The target was the HTH araC/xylS-type domain-containing protein from Fulvitalea axinellae.

Target sequence: MIMRYRIQKYDDFNASGGAEVSNISYEKSRGRLCQYAKTDSSCFFLPENYSTQVVKGEKYMLIGNTEFRLRKGDSLRIPKHTVVFTHIPDQTEGFISLNTPYPAKGDSSSCPARMLDTLITHLFEPLTIPELAEKTFMSTATFKRHFSRNFGIAPKTWIRQTRLRATYFYLRTQQYPVSEVAFRAGFDNLPHFSHSFKQQFHLSPSDLSHID

Starting minibinder sequence: MLVKLKYDKEKKELIVKLGDKEFIVKGKSKSEFLEELLKKLEENGANDPNSIEFEDVLDELEKID

Predicted complex (target, then binder):
Amino acid sequence: MIMRYRIQKYDDFNASGGAEVSNISYEKSRGRLCQYAKTDSSCFFLPENYSTQVVKGEKYMLIGNTEFRLRKGDSLRIPKHTVVFTHIPDQTEGFISLNTPYPAKGDSSSCPARMLDTLITHLFEPLTIPELAEKTFMSTATFKRHFSRNFGIAPKTWIRQTRLRATYFYLRTQQYPVSEVAFRAGFDNLPHFSHSFKQQFHLSPSDLSHID
Amino acid sequence: MLVKLKYDKEKKELIVKLGDKEFIVKGKSKSEFLEELLKKLEENGANDPNSIEFEDVLDELEKID
């Protein structure tokens, strides 16, 4: 089993970057429809704040350690550089959402985006922290300092937490045996996985109600 | 394909511009407005949701309860 999430970006909501000091309207955010005919599981973040609203069907989102179920008419605003896990269940009518970036208040560096992209892309690879730092063109010391400053925890801790988040919807849908999911998330035994999962989500893997 | 939206709060109608075409969408809730909008867009030749972009969508949808 290979646990992979598709990385998504929502393009075209780039601020028109004509940087005249004189009142260039950072215009009107442009919404886009996203359509899925079949079940899908994704892990992504966007470089801009965005709103997602379900037009047809339903989806589930895990943001941090909190699950959100979004049905027709529901919406959620998600800050930029927020890693989310989504699951779109198999549903007869298909799924459509309207996704709309909105202007960021205050600037943020692109540094978190570069680190996040590298970490998500290599989430399940057995890379060391120095190897991850190299992929971001940073020394290990610089990488750790920037990471802790931006995310408040050490990179190794973030990876462990995010691997556990990646298992959430596979367990919730019963797509794979719990032992196989635990192994692919980097745990060498099921009790250790179950303990870590319970510490993070405040319920055991077997206590998740099933969808699909 | 660019779609411009404007909500008329007094009439509770969503005015939709698609190229040279303009049409009215009615609804009782934000969800109903969006459902009818998609239907009207399809009727007016916008059959691929992934090809559609909406201008002013966030600001105008926030005016609908």

All structures and changes in binding described here came from computation, not measurement.

Trial 1 made the edit L58Y in binder helix 2, and computed binding went up sharply. The starting design had no reliable placement on the target. In the variant, Y58 lay against target S51, T100 and Y102 and hydrogen-bonded to target R77. A broad ring with a polar tip plausibly suited this partly polar surface, and the variant became the working design.

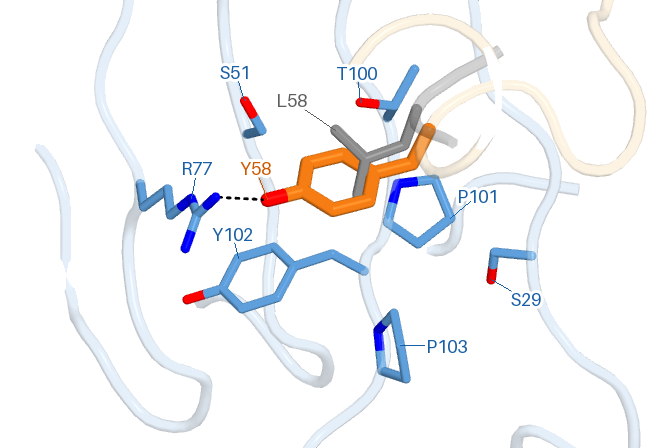
L58Y near target S51, R77, T100 and Y102, with the old side chain in gray, the new one in orange and target residues in blue. The close-ups each come from a single predicted structure, whose polar contacts are dashed; the text follows the consensus of the predictions, so the two can differ.

In trial 2, E55R in binder strand 4 was predicted to be strongly deleterious. E55 had made no lasting target contact, yet with arginine the complex could no longer be modelled reliably. A positive charge near target R30 may have been unfavorable. The edit was discarded.

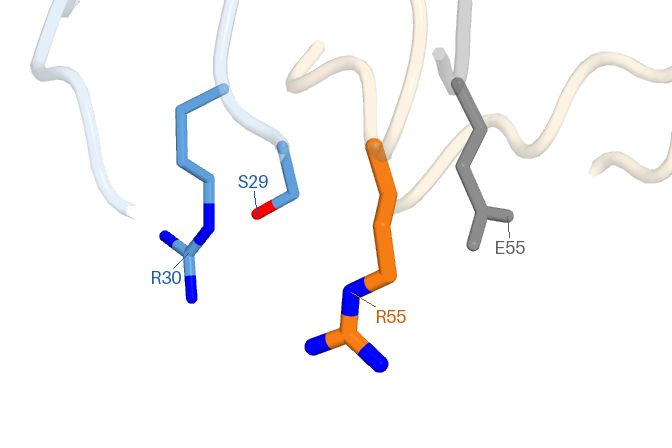
E55R beside target S29 and R30.

Trial 3 combined K30H and L41M in helix 1 with the loop edits N50D and D56N, and computed binding fell steeply. Binder K30 had rested on target Q53, L41 had grazed target L33, and N50 had hydrogen-bonded to the backbone of target Q35; D56 had no regular partner. The variant lacked a dependable pose and was dropped. Aspartate cannot donate a hydrogen bond as asparagine does, but N50D was not tested alone.

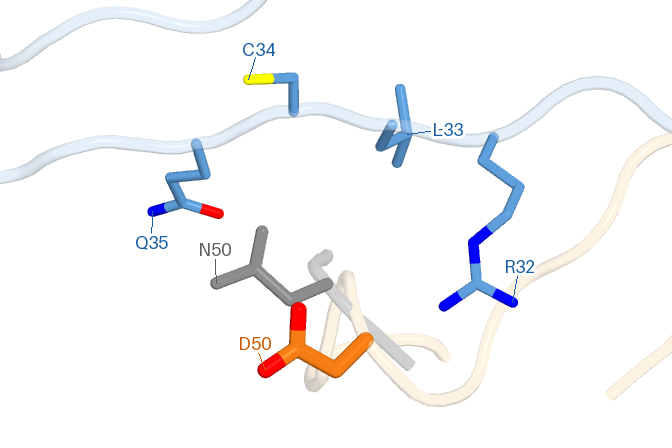
N50D beside target R32, L33, C34 and Q35.

E55S, the strand 4 edit in trial 4, was predicted to be deleterious. Neither glutamate nor serine held a steady contact, so the contacts did not explain the loss. Together with trial 2, it suggested that negative charge helped near this basic stretch of the target. E55 was retained.

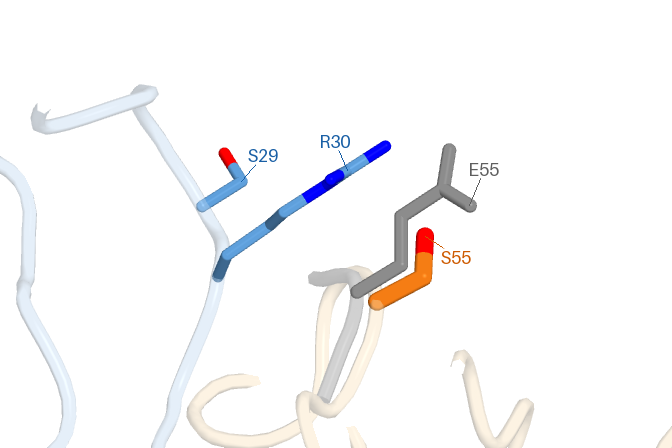
E55S beside target S29 and R30.

Trial 5 introduced K30L in helix 1, F54M and E55M in strand 4, and V57I in helix 2. Computed binding went down greatly, and no trustworthy placement remained. Binder F54 had paired its backbone with target G31 and set its ring against target L33 and L98, while V57 had touched target T100. Flexible methionine may have filled the ring's place poorly, although the other edits could also have contributed. None was kept.

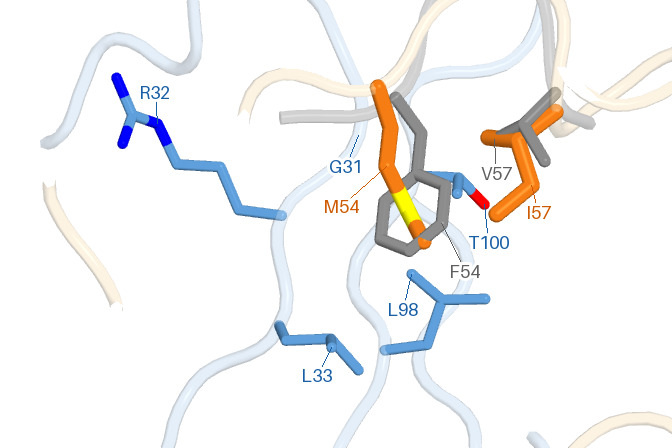
F54M and V57I near target G31, L33, L98 and T100, with the variant laid onto the earlier design's pose.

For trial 6, L34I in helix 1, P49E in a loop, and I52V and E53S in strand 4 were together predicted to be highly deleterious. Binder L34 had contacted target Q53 and V55, P49 and I52 had flanked target L33, and E53 had formed salt bridges with target R30 and R32. The variant gave no reliable complex and was rejected. It disturbed both nonpolar packing and charge pairing, and their effects could not be separated.

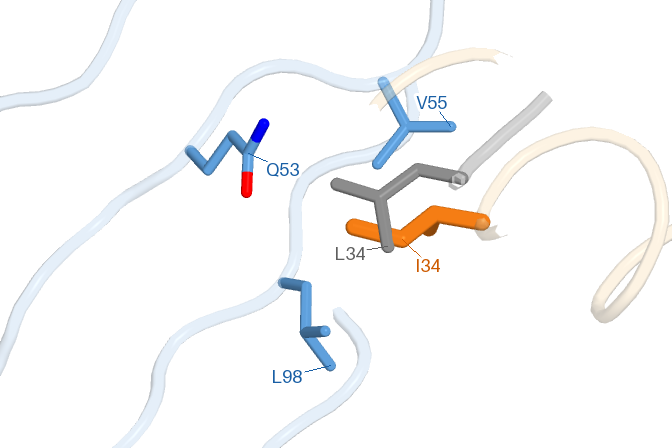
L34I near target Q53, V55 and L98.

Trial 7 paired L38V in helix 1 with the loop edit P49L, and computed binding rose substantially. Binder V38 kept leucine's contacts with target L33 and I96 but gave up target V55. L49 met target L33 and Q35, as proline had. The contacts offered no clear explanation, though the two edits may have improved the fit around the nonpolar L33. Both entered the working design.

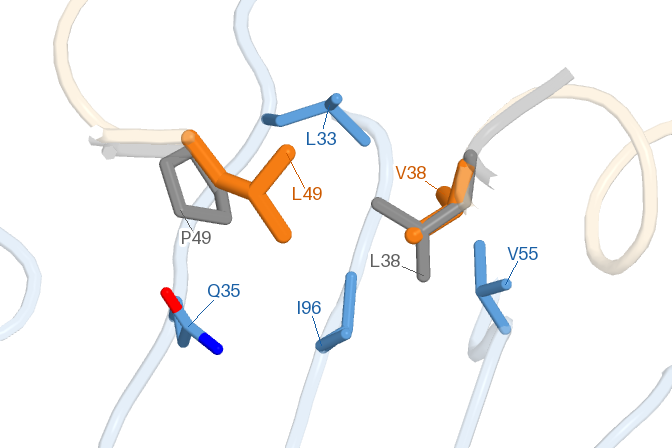
L38V and P49L among target L33, Q35, V55 and I96.

In trial 8, the loop edit L49F lowered computed binding. The ring preserved the contacts with target L33 and Q35 and also reached target I96. The added contact brought no predicted benefit, perhaps because phenylalanine was too bulky or rigid here. L49 stayed.

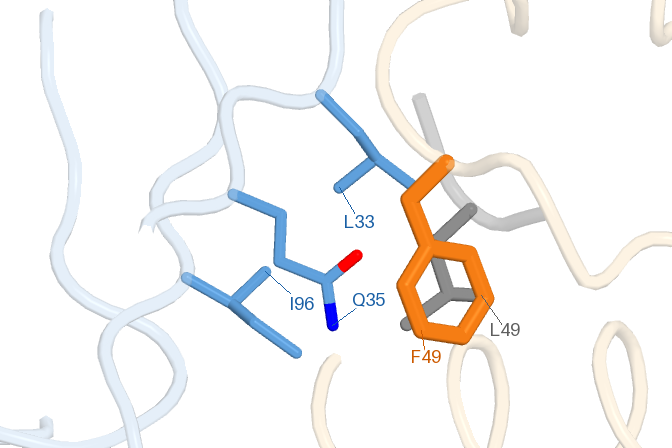
L49F against target L33, Q35 and I96.

Trial 9 combined K30R and L41F in helix 1, L49F in the loop and E53I in strand 4, with a large drop in computed binding. Binder R30 still met target Q53, F41 pressed on target L33, and F49 again reached target I96. Binder I53 lay against target R30 and R32 but could not form salt bridges. Binder D56 and Y58 gained contacts, whereas L2 lost target R30 and V38 lost target L33 and I96. Lost charge pairing and crowding by the new rings were both plausible causes, and the set was discarded.

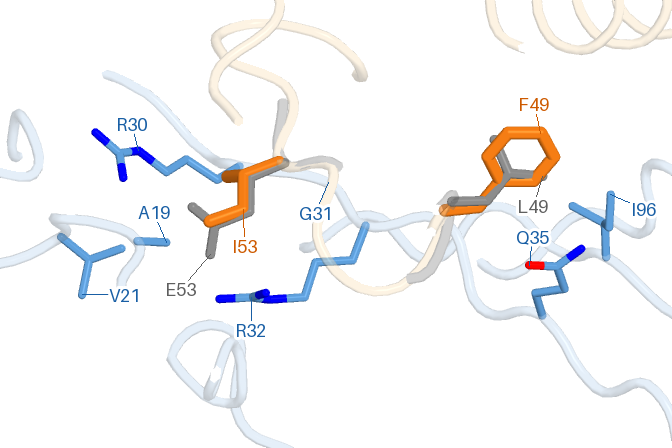
E53I and L49F near target R30, R32, Q35 and I96, with the old binder laid onto the new pose.

Trial 10 tested L34E in helix 1, N50H in the loop, and E53D and F54E in strand 4. The combination was predicted to be severely deleterious and could not be placed with confidence. Binder L34 and F54 had covered nonpolar target residues, including L98, where carboxylates would probably be costly to bury. The other edits altered the binder's partners for target Q35, R30 and R32. The working design was unchanged.

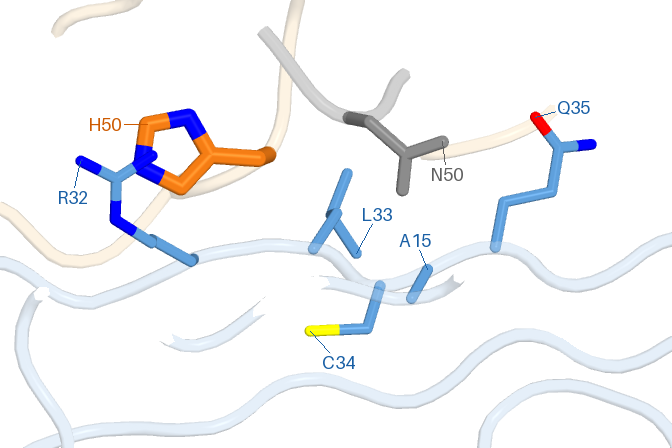
N50H near target R32, L33, C34 and Q35, with the variant laid onto the earlier design's pose.

The loop edit D56G in trial 11 was predicted to be neutral. It removed a salt bridge with target K28, while binder Y58 gained a contact with target P103. The bridge was either of little value or offset by that adjustment. The edit was not adopted at this point.

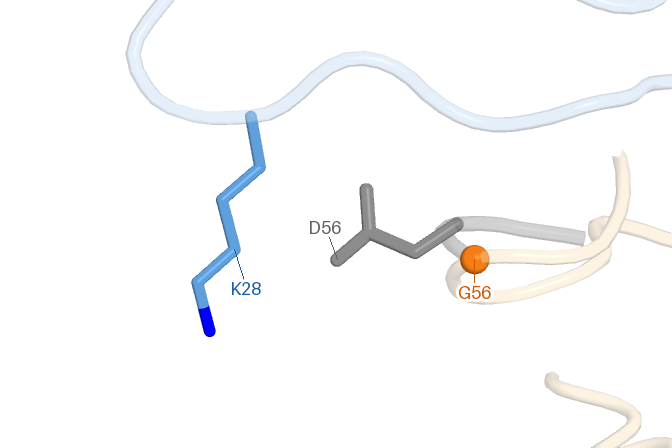
D56G beside target K28.

Trial 12 made K30R in helix 1 and V57I, Y58F and E62P in helix 2, and computed binding went down. Binder R30 only brushed target Q53, and I57 added target L98 to its contact with T100. F58 stayed on target T100 and Y102 and reached P103, but lost target S51 and the hydrogen bond to R77. P62 lost glutamate's salt bridge to the same arginine and may have distorted the helix. Releasing target R77 was a reasonable but unisolated explanation, and the edits were dropped.

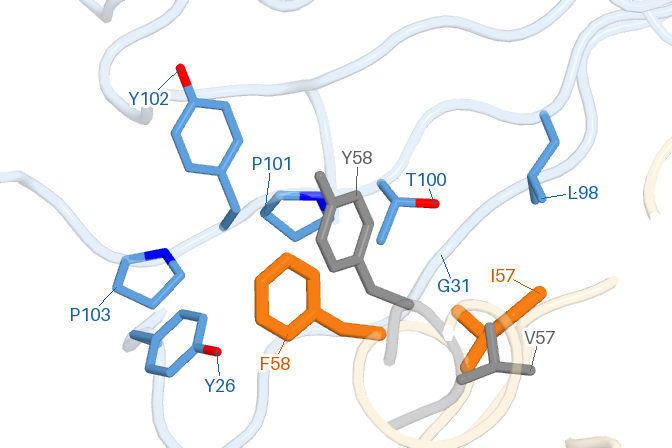
Y58F and V57I near target L98, T100, Y102 and P103.

In trial 13, F54L in strand 4 was predicted to be strongly deleterious. Phenylalanine had contacted target G31, L33 and L98, and with leucine no dependable pose emerged. Nonpolar character alone was apparently insufficient, pointing to a need for the ring's size or shape. F54 was retained.

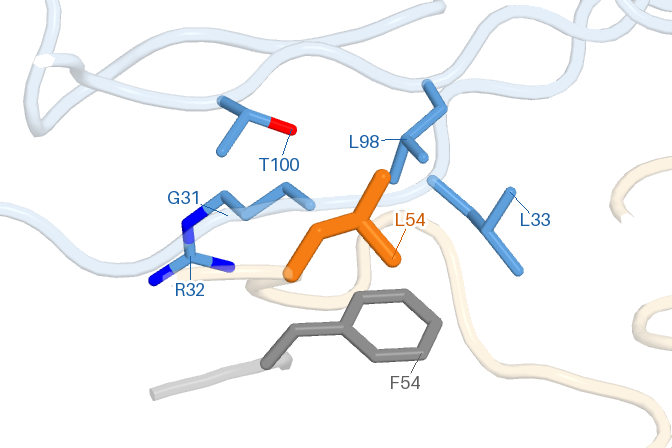
F54L near target G31, L33 and L98, with the variant laid onto the earlier design's pose.

Trial 14 brought together L34A in helix 1, E53S and F54L in strand 4, and Y58L in helix 2. Computed binding declined. Binder A34 only skimmed target Q53, V55 and L98, and S53 lost the salt bridges to target R30 and R32. Binder L54 kept its backbone bond to target G31 but no longer reached L33 or L98, and L58 lost target S51 and R77. These smaller side chains probably left the interface underfilled, although the contacts did not explain why the loss was milder than with F54L alone. The variant was rejected.

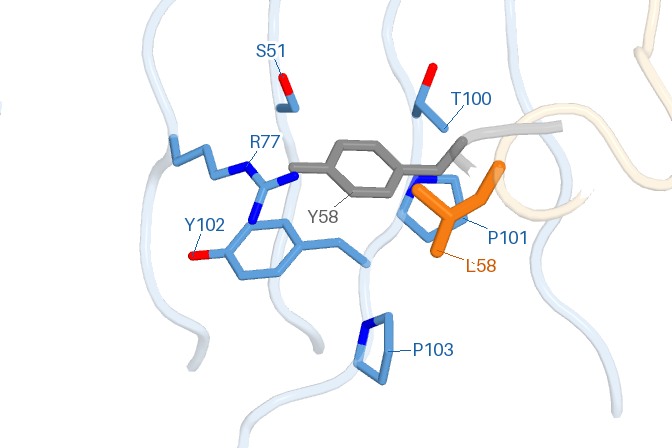
Y58L near target S51, R77, T100, Y102 and P103.

In trial 15, S31I in helix 1 and E55R in strand 4 were jointly predicted to be deleterious. Binder I31 settled against target K72 and G73, which serine had only grazed, while R55 lost glutamate's faint contact with target R30. Binder K30 left target Q53, and Y58 exchanged target S51 for P103. Trial 2 made E55R the likelier cause. Neither edit was carried forward.

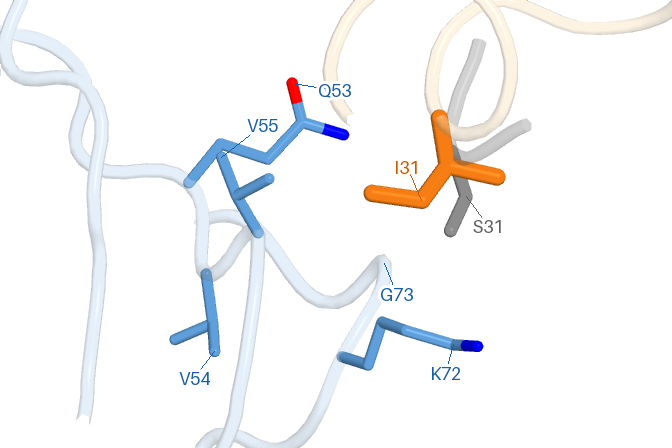
S31I near target Q53, V55, K72 and G73.

Trial 16 combined S31I and E42Q in helix 1, D56G in the loop and E60I in helix 2, and was predicted to be beneficial. Binder I31 contacted target V55, K72 and G73, and Q42 lightly touched target Q35. G56 traded the salt bridge with target K28 for a backbone hydrogen bond to target S29; binder position 60 remained without a steady partner. Binder L49 gained target I96 and Y58 gained P103, while L34 lost target L98 and F54 packed less against G31. Fuller nonpolar packing and longer backbone pairing may have helped, but no single edit could be credited. All four joined the working design.

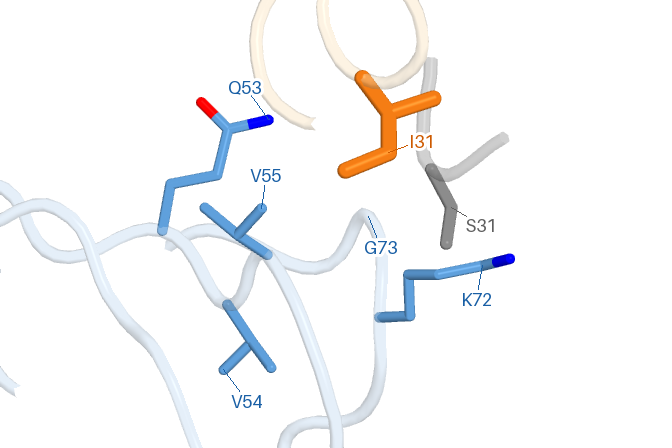
S31I with target Q53, V55, K72 and G73.

With L34Q in helix 1 and F54L in strand 4, trial 17 sent computed binding down. Binder Q34 hydrogen-bonded to target Q53 and contacted target V55 and L98. Binder L54 kept its backbone bond to target G31 but lost L33 and L98, and Y58 lost target S51 and R77. The new hydrogen bond apparently did not offset these losses, and both edits were discarded.

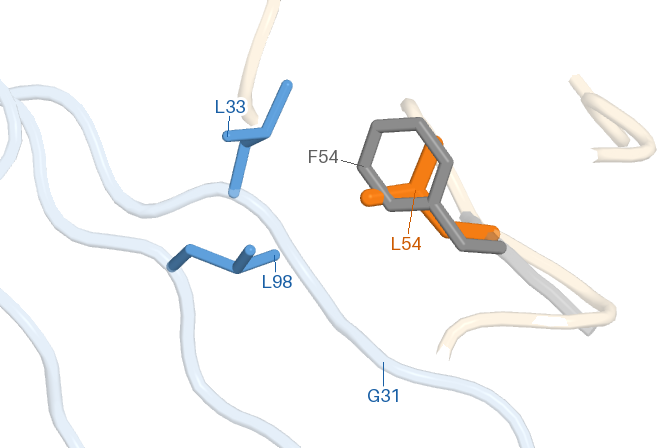
F54L near target G31, L33 and L98.

The best design overall came from trial 16 and carried S31I, L38V, E42Q, P49L, D56G, Y58L's reverse (L58Y) and E60I. It had a confidently modelled interface and far higher computed binding than the starting design.

Final sequence: MLVKLKYDKEKKELIVKLGDKEFIVKGKSKIEFLEELVKKLQENGANDLNSIEFEGVYDILEKID

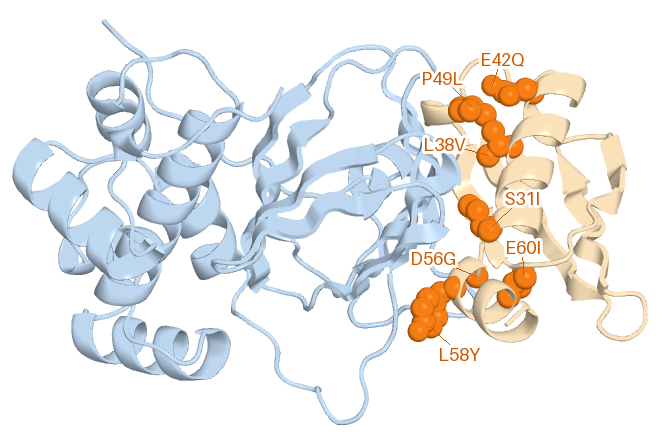
The final complex, with the target in pale blue, the binder in pale orange and side chains that differ from the start as orange spheres.

The predictions favored a binder that paired its backbone with target S29, G31 and L33, through binder G56, F54 and I52, and covered the neighboring nonpolar surface. The clearest side-chain preferences were phenylalanine at binder position 54, over target L33 and L98, and tyrosine at 58, lying on target T100 and Y102 and bonding to R77. Aliphatic side chains at binder positions 31, 34, 38, 49 and 57 completed the packing, with N50 bonding to target Q35. Glutamates at binder positions 35, 53 and 62 matched target K72, R30 and R32, and R77, respectively, although none was tested alone. The predictions argued against leucine at binder position 54, phenylalanine at 49, and arginine or serine in place of E55. Less directly, they disfavored burying charge on the nonpolar patch or removing the acidic partners of the target's arginines.